# A nanobody against a Sulfitobacter STAS domain-containing protein

Target, a STAS domain-containing protein from Sulfitobacter: MTCKIMLSDRLHSGKADDLIRLLAQKSGQDITIDGLKVLSVGARAAEILLRFQRFCLSSGHVFQIEASPDFVDDLRLMGMAEALLGGEQPL

Starting nanobody, numbered sequentially along the chain: QVQLVESGGGLVQAGGSLRLSCAASGFTERILQMAWYRQAPGKEREWVAAILTDDGSTRYADSVKGRFTISRDNAKNTVYLQMNSLKPEDTAVYYCNVMASDSDGSLYFYWGQGTQVTVSA

Predicted complex (target, then binder):
């Protein structure tokens, strides 16, 4: 059962609570994040995604992000692109 | 100090019932979701049920729908799993899980120590 979660175009700190609630509603499943429309992402939102990914993997679920070029660029600037977008082994 | 304490596990015959409890204490963070997971010997941990604290909505794994009910007592900060019509394949260690956030918006996950449920044929 793979659940797809649509991200908004701008994921700055003001959206952190909304992102957390969206992820909580879908926890316990294999997750694909649809980030193809993302124009920018802030550090807090990226950290939320990283912590949620680690939880998904540790609880036996798949976590993947389909990222736009702008999303990838922001993650690279924060040093998070490999962790969030790469084919890492399960934790 | 955050603590999650599960109780209510035990040995029961197939078709029987058990009620699990998980008491949550010591949280300074806002609890967002309380959930039950289980792990049978030789298998990966699997999600069973969850309840969201803001609106009380519940979700269940397909394997337990109609048999298990998750509920929450806000006054005691306690989550329950009522397990009816138990089957031998429900045999597992059941874990309480809490998803919480702090005032900075950071996300945290907490696990209990687990309680054994054994369902005999």
């Amino acid at each position: 059962m793979t659940c797809k979660i649509m991200l908004s175009d701008r994921l700055h700190s003001g959206k952190a609570d909304d992102l957390i609630r969206l992820l909580a509603q879908k926890s316990g499943q294999d997750i694909t994040i649809d980030g193809l429309k993302v124009l920018s992402v802030g550090a807090r939102a990226a950290e939320i995604l990283l912590r949620f990914q680690r939880f998904c993997l540790s609880s036996g679920h798949v976590f993947q992000i389909e990222a736009s070029p702008d999303f990838v660029d922001d993650l690279r600037l924060m040093g998070m692109a490999e962790a969030l977008l790469g084919g890492e082994q399960p934790l | 100090q955050v603590q999650l304490v599960e109780s209510g596990g035990g040995l029961v015959q197939a078709g029987g019932s058990l009620r699990l409890s998980c008491a949550a204490s010591g949280f300074t963070e806002r609890i967002l979701q309380m959930a039950w997971y289980r792990q049978a010997p030789g298998k990966e941990r699997e999600w069973v049920a969850a309840i969201l604290t803001d609106d009380g909505s519940t979700r269940y794994a397909d394997s337990v729908k109609g048999r298990f009910t998750i509920s929450r007592d806000n006054a005691k900060n306690t989550v329950y799993l009522q397990m009816n019509s138990l089957k031998p394949e429900d045999t597992a260690v059941y874990y309480c899980n809490v998803m919480a956030s702090d005032s900075d918006g950071s996300l945290y996950f907490y696990w209990g120590q687990g309680t054994q449920v054994t369902v005999s044929a």

All structures and changes in binding here come from computation, not measurement.

## The CDR loops

Round 1: what does the substitution N97W do in CDR3?

Prediction: N97W is predicted to impair binding greatly. The binder's Asn97 rests against target Phe55, but the tryptophan variant has no reliable placement on the target. The large ring may not fit here. The starting design remains the running best.

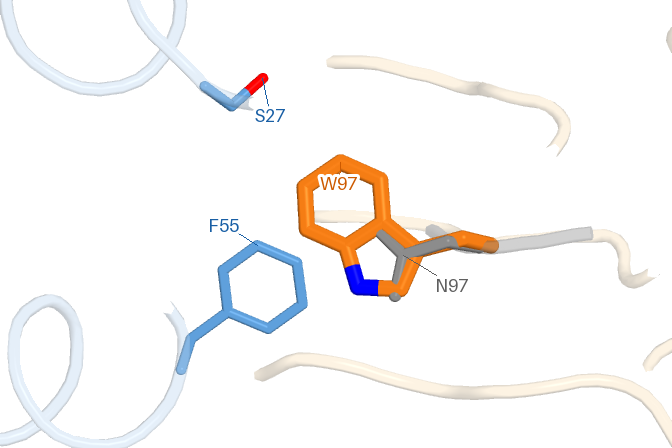
N97W beside target Ser27 and Phe55, with the old side chain gray, the new one orange and target residues blue. Each close-up shows one of several predicted models, with close polar atoms joined by dashes; the discussion ignores those that don't recur across predictions.

Round 2: how does R30E + R59P + D104R fare, with a substitution in each CDR?

Prediction: Binding is predicted to be severely impaired, and the set is dropped. Originally, binder Arg30 forms a salt bridge with target Asp17, while binder Arg59 hydrogen-bonds to the target's Ala24, Gln25 and Ser27. Proline cannot donate those bonds, but with no dependable model of the complex, the cause stays open.

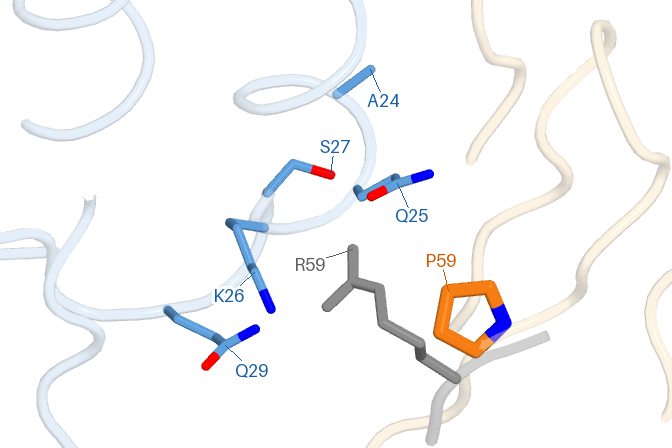
R59P near target Ala24, Gln25 and Ser27.

Round 3: what about L52K + G105E + L107F?

Prediction: This is predicted to impair binding greatly and is not kept. The binder's Leu52 in CDR2 had touched target Ala24, and its Leu107 in CDR3 lay against target Ile20 and Phe52. New charges or extra bulk could disturb these nonpolar contacts, though the variant's position is too uncertain to tell.

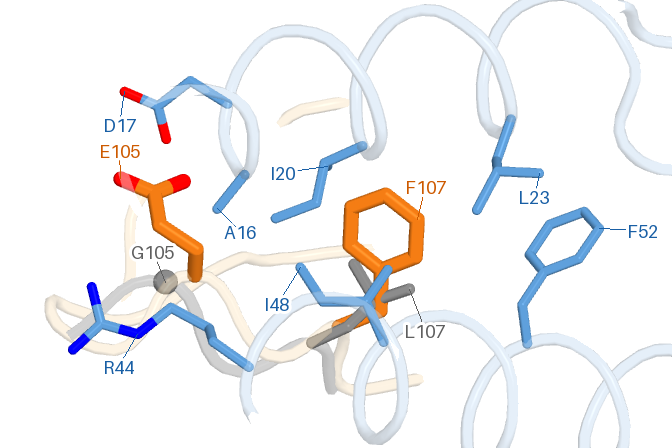
L107F and G105E laid onto the earlier design's pose, near target Ile20, Arg44 and Phe52.

Round 4: what follows from R59G + S106D + Y108F?

Prediction: The set is predicted to impair binding sharply, so the running best stands. No trustworthy complex emerges. Binder Ser106 and Tyr108 only grazed target Arg51, which makes the lost hydrogen bonds of binder Arg59 a plausible, unproven cause.

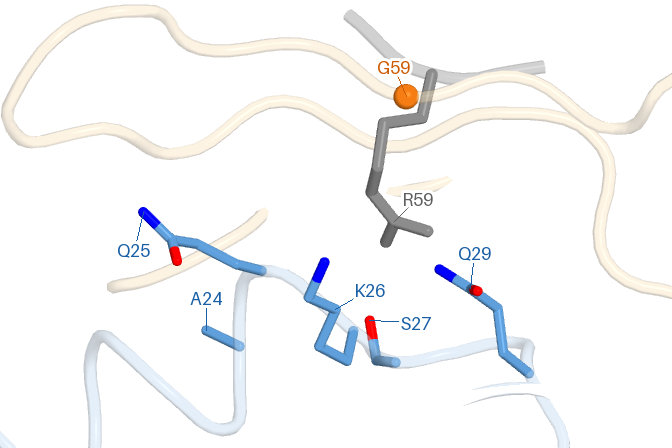
R59G beside target Ala24, Gln25 and Ser27.

## CDR3 and the target helices

Round 5: how does CDR3 respond to S101I + G105P + S106L?

Prediction: The trio is predicted to improve binding greatly and becomes the running best. The small original residues hardly reached the target. Now Ile101 meets target Ile20, Pro105 covers target Ala16 and Ile20, and Leu106 lies along target Arg44, Glu47 and Arg51. Long charged side chains have nonpolar stems, so leucine can suit them. More buried surface probably helps, though the credit cannot be divided.

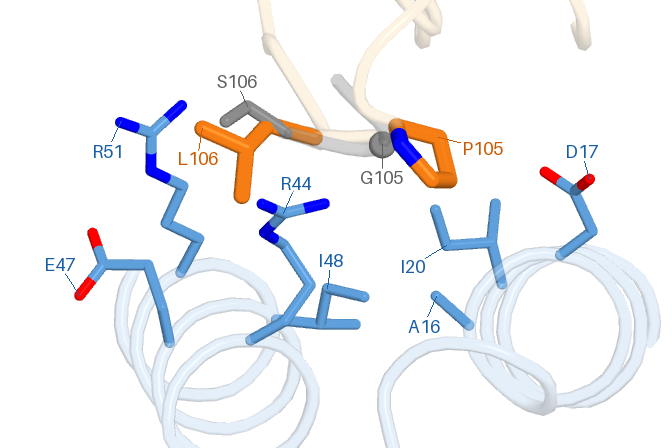
G105P and S106L with target Ala16, Ile20, Arg44, Glu47 and Arg51.

Round 6: what happens with L52I + L106V + F109V?

Prediction: Binding is predicted to be greatly impaired, and the set is discarded. Binder residue 52 stays marginal, while both valines reach less of the target. Val106 keeps target Arg51 but loses Arg44 and Glu47, and Val109 keeps target Phe55 but loses Phe52. Side-chain length seems to matter here.

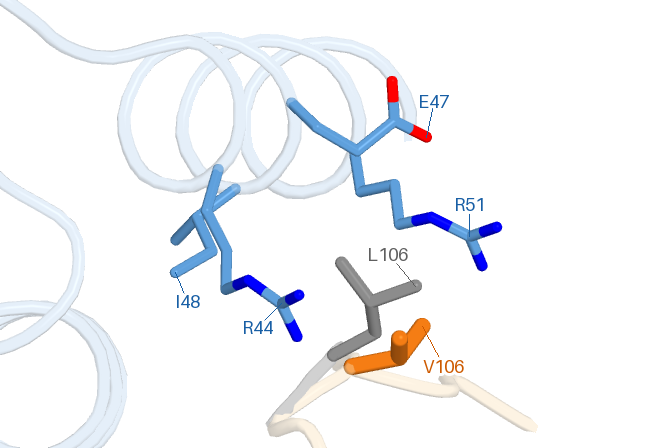
L106V near target Arg44, Glu47 and Arg51.

Round 7: what is the effect of R59F + L106N + Y108F?

Prediction: These are predicted to impair binding heavily and are left behind. Binder Phe59 merely brushes target Gln25, making none of arginine's hydrogen bonds. Of leucine's partners, binder Asn106 retains only target Arg51, and position 108 remains peripheral. Either loss could contribute.

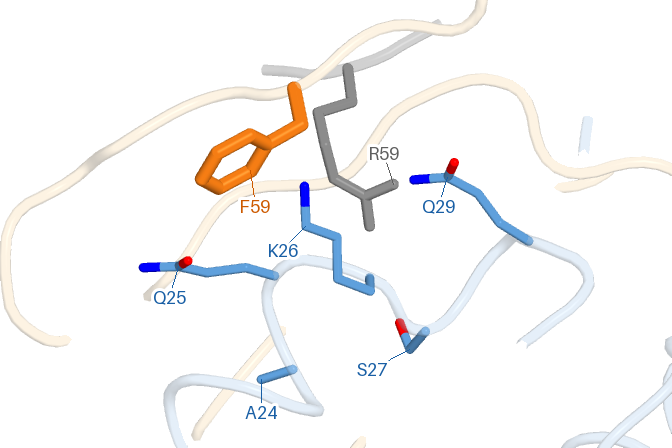
R59F next to target Ala24, Gln25 and Ser27.

## Around target Arg21, Arg44 and Phe55

Round 8: what does R30E do by itself in CDR1?

Prediction: R30E is predicted to improve binding and joins the running best. By this stage binder Arg30 has no stable partner, whereas glutamate forms a salt bridge with target Arg21. Matching that positive charge probably outweighs the loss of some hydrogen bonds from binder Arg59. The same substitution was in round 2, so a set's outcome need not apply to each member.

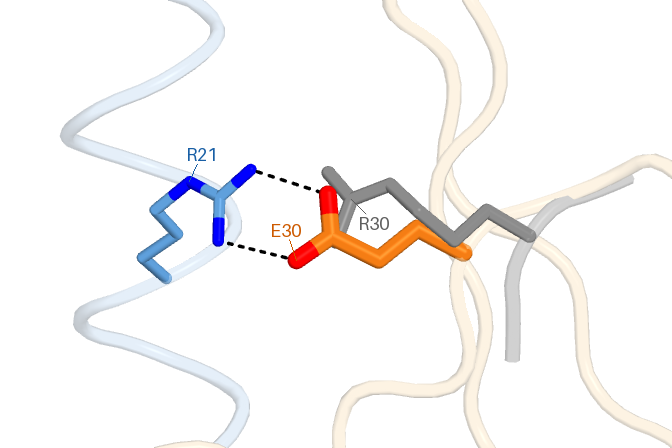
R30E with target Arg21.

Round 9: how does the aromatic set R59Y + M99F + D104W fare?

Prediction: It is predicted to impair binding greatly and is not adopted. Binder Tyr59 loses arginine's bonds to the backbone of target Gln25 and Ser27. Binder Phe99 adds a contact with Ser27, while binder Gln33 loses its hydrogen bond there. Trp104 preserves the binder's backbone bond to target Arg44. Disruption around Ser27 may explain the result.

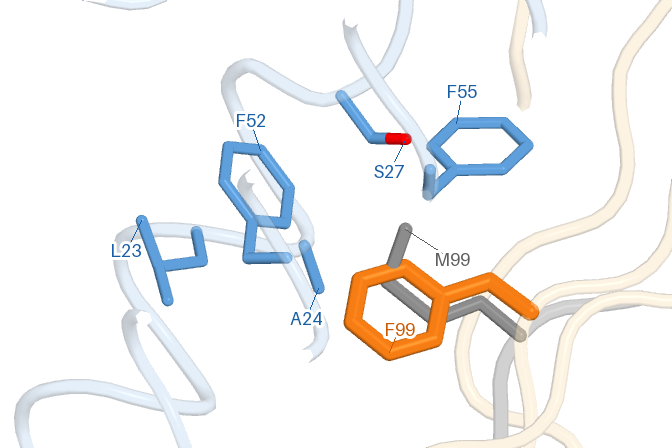
M99F near target Ala24, Ser27 and Phe55.

Round 10: what comes of L52E + D104V + F109Y?

Prediction: Together they are predicted to improve binding, giving a new running best. Val104 keeps the backbone bond to target Arg44 and adds side-chain contact. Tyr109 lies against target Arg54 and Phe55, where phenylalanine met Phe52 and Phe55. Binder Glu52 only skims target Gln25. In the framework, Tyr37 gains a hydrogen bond to the backbone of target Gly28. This round cannot separate the contributions.

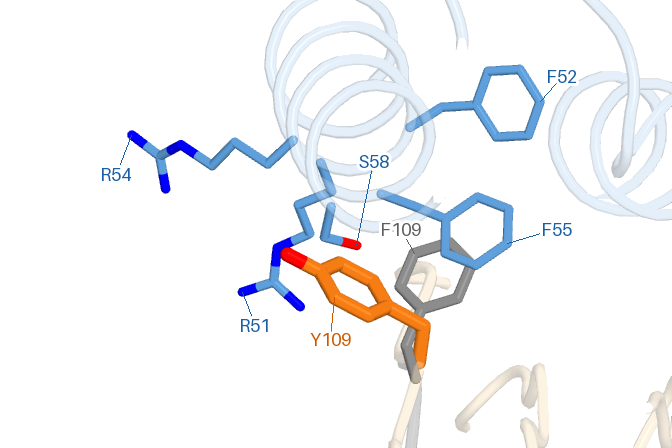
F109Y among target Phe52, Arg54 and Phe55.

Round 11: what changes with V104E?

Prediction: V104E is predicted to leave binding about the same, so valine stays. Glutamate swaps valine's packing against target Arg44 for a salt bridge and keeps the backbone bond. The two interactions appear to be worth about as much.

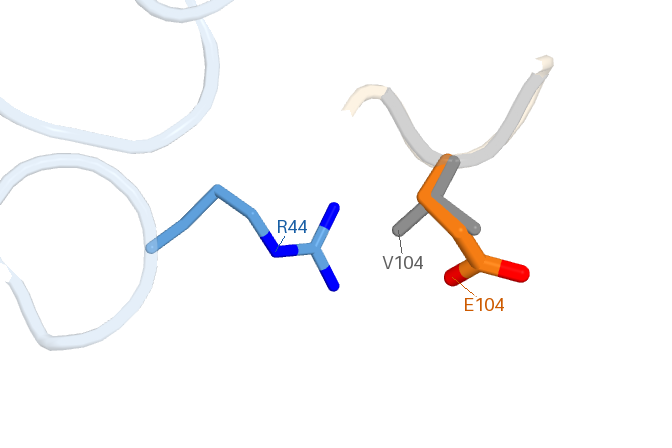
V104E beside target Arg44.

## CDR3 and its neighbors

Round 12: how does R59K + N97K + Y109N compare?

Prediction: Binding is predicted to be severely impaired, and nothing carries forward. The variant cannot be placed with confidence. Binder Asn97 and Tyr109 both bordered target Phe55, and lysine at 59 keeps arginine's charge without its broad hydrogen-bonding head. Any of the changes could matter.

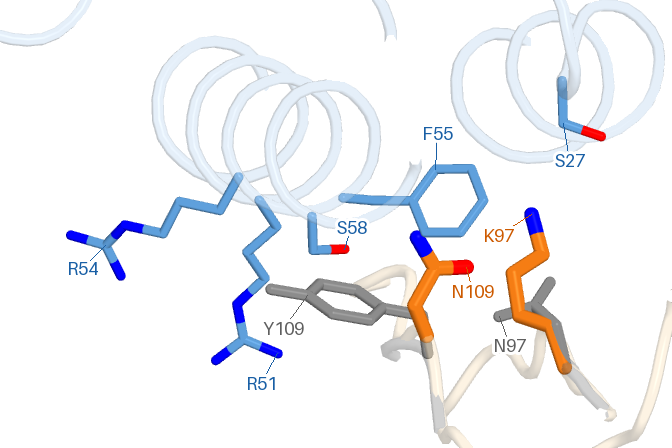
Y109N and N97K laid onto the earlier design's pose, near target Arg54 and Phe55.

Round 13: what does N97V + P105V + L107T bring?

Prediction: It is predicted to impair binding, and the running best holds. Val97 still touches target Phe55, but Val105 loses target Asp17 and Ile20. Thr107 keeps its backbone bond to target Arg51 while no longer packing against Arg51 or Phe52. Binder Asp54 replaces Glu30 as the partner of target Arg21. Thinner CDR3 packing is a likely cost.

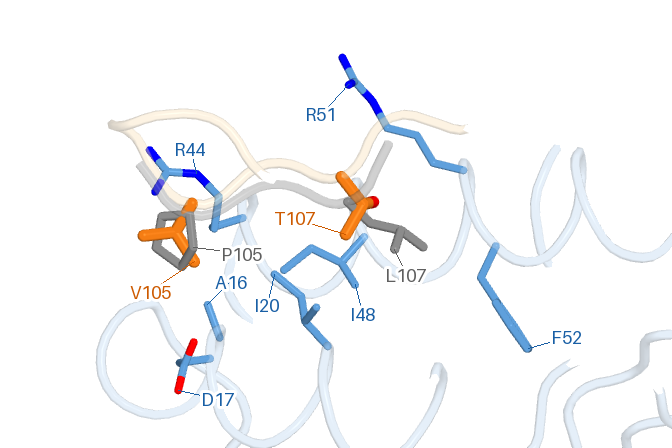
P105V and L107T near target Ala16, Ile20, Arg51 and Phe52.

Round 14: and M99F + I101T + P105S?

Prediction: These are predicted to impair binding and are set aside. Phe99 keeps methionine's partners and adds target Ser27. Thr101 retains target Ile20 but loses Asp17 and Arg21, while Ser105 trades proline's packing for a hydrogen bond to target Asp17. Small polar residues may cover this helix less well.

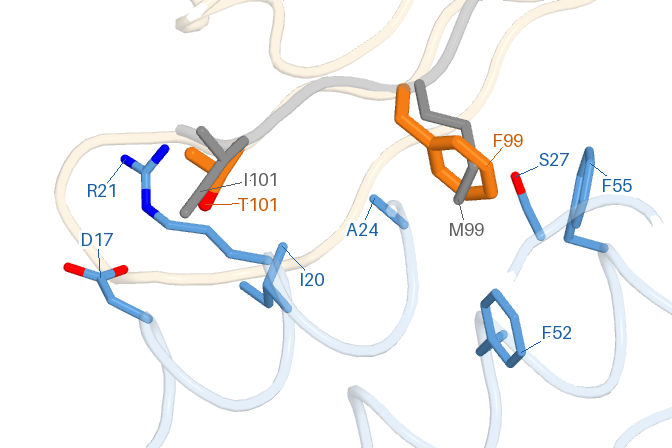
M99F and I101T with target Asp17, Ile20, Arg21 and Phe55.

Round 15: what results from E30L + N97Q + Y109L?

Prediction: The combination is predicted to impair binding greatly and is dropped. Binder Leu30 cannot form the salt bridge with target Arg21. Gln97 and Leu109 still touch target Phe55, but Leu109 misses target Arg54. Both losses probably count.

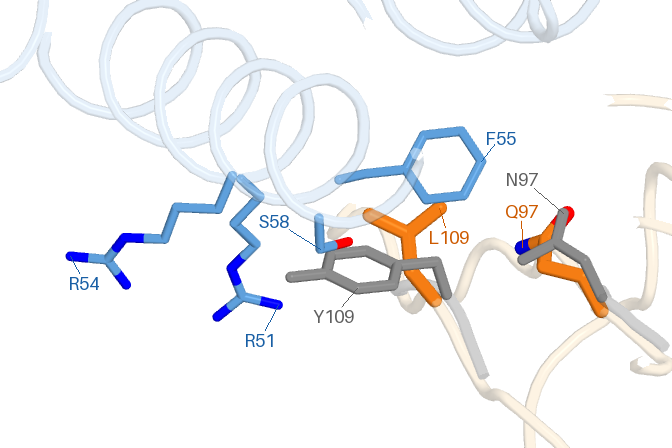
Y109L and N97Q beside target Arg54 and Phe55.

Round 16: what does Y109E do alone?

Prediction: Y109E is predicted to impair binding sharply, so tyrosine stays. Despite its opposite charge, glutamate forms no salt bridge with target Arg54 and packs only against target Phe55. Binder Tyr37 also loses its bond to target Gly28. The site seems to favor a broad ring over a negative charge.

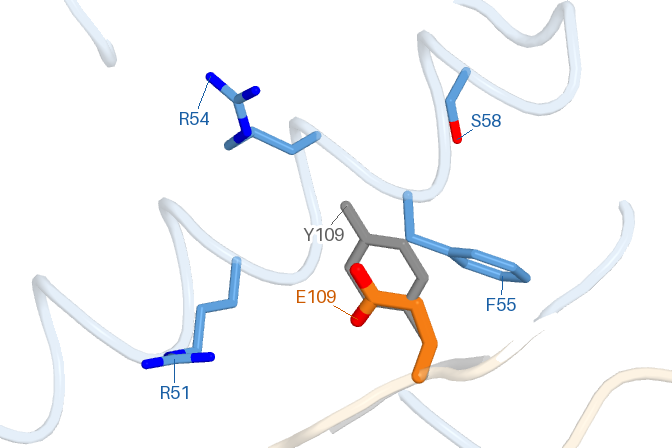
Y109E near target Arg54 and Phe55.

Round 17: what about Y109F?

Prediction: Y109F is predicted to impair binding, though less than glutamate, and is not kept. Without the hydroxyl, the ring exchanges target Arg54 for Phe52. Binder Met99 loses target Phe52 and Phe55, and binder Tyr37 again loses its Gly28 bond. The hydroxyl may help seat the ring, suggesting that F109Y contributed in round 10.

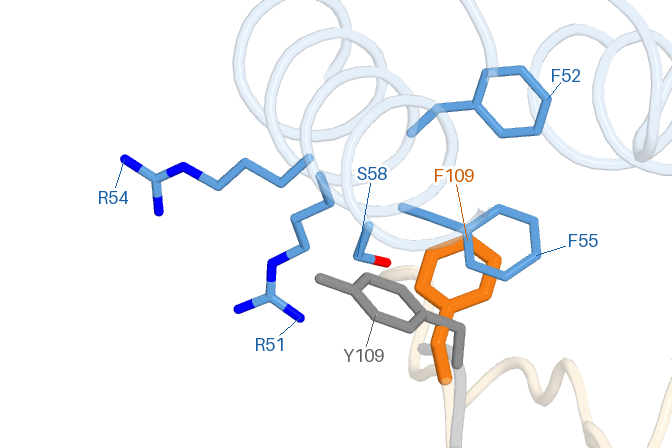
Y109F with target Phe52, Arg54 and Phe55.

Round 18: how does R59D + N97K + L107R fare?

Prediction: It is predicted to impair binding greatly and is discarded. No reliable complex is found. Aspartate cannot donate binder Arg59's hydrogen bonds, and the other substitutions put charges where the binder met target Ile20, Phe52 and Phe55. Each is a possible cause.

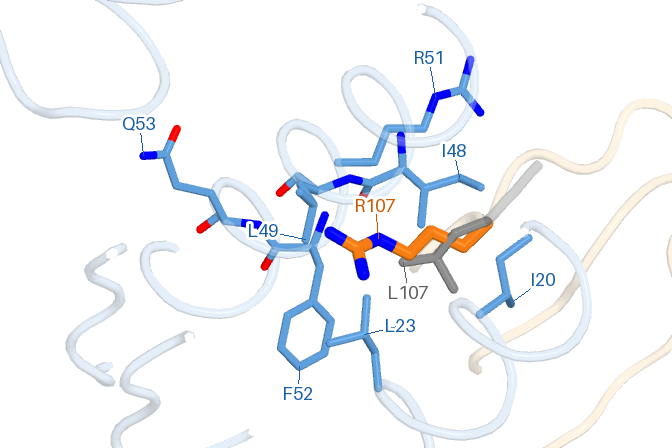
L107R laid onto the earlier design's pose, near target Ile20, Arg51 and Phe52.

Round 19: what is the effect of L32V + P105H + Y108I?

Prediction: Binding is predicted to be essentially unchanged, and the running best stays. In CDR1, Val32 loosens leucine's contact with target Arg21. His105 gives up target Ala16 and Ile20 but hydrogen-bonds to and packs against Asp17. Ile108 loses only a glancing contact. Gains and losses may cancel.

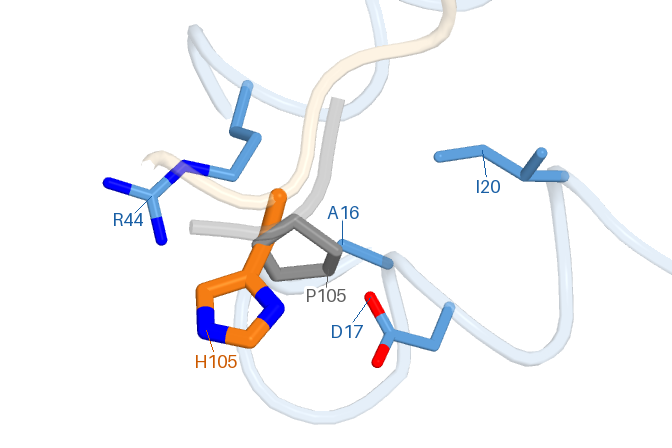
P105H near target Ala16, Asp17 and Ile20.

## The whole interface

The best design comes from round 10. It carries R30E + L52E + S101I + D104V + G105P + S106L + F109Y and is predicted to bind far better than the start.

Its sequence: QVQLVESGGGLVQAGGSLRLSCAASGFTEEILQMAWYRQAPGKEREWVAAIETDDGSTRYADSVKGRFTISRDNAKNTVYLQMNSLKPEDTAVYYCNVMAIDSVPLLYYYWGQGTQVTVSA

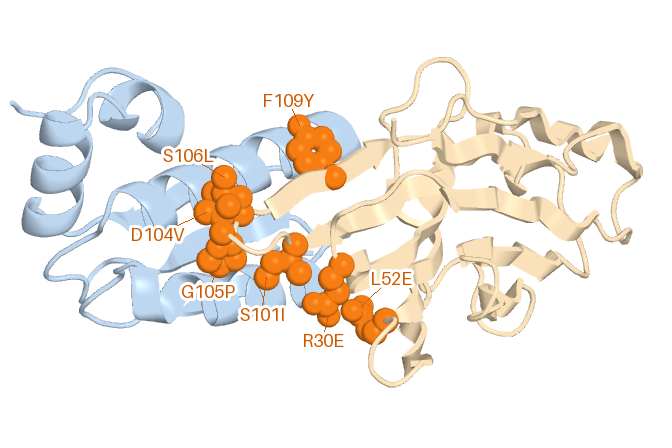
The final complex, with the target pale blue, the binder pale orange and side chains that differ from the start as orange spheres.

What does this target want from a binder? The predictions favor a CDR3 that covers its helices with nonpolar side chains: Ile101 and Pro105 around target Ile20, Leu106 along target Arg44, Glu47 and Arg51, and Leu107 against target Ile20 and Phe52. Target Phe55 is surrounded by the binder's Tyr37, Asn97, Met99, Tyr109 and Trp111. At 109, tyrosine is favored over phenylalanine and strongly over glutamate.

Among polar contacts, the predictions favor binder Glu30 opposite target Arg21, and binder Gln33 and Arg59 as hydrogen-bond partners for target Ala24 to Ser27. Every variant replacing Arg59 fares far worse, though none changes it alone. Binder position 104 accepts valine or glutamate, and histidine at 105 is tolerated in one combination.

The predictions argue against tryptophan at binder position 97 and, less certainly because those substitutions came in sets, against shorter side chains at 101, 106 and 107.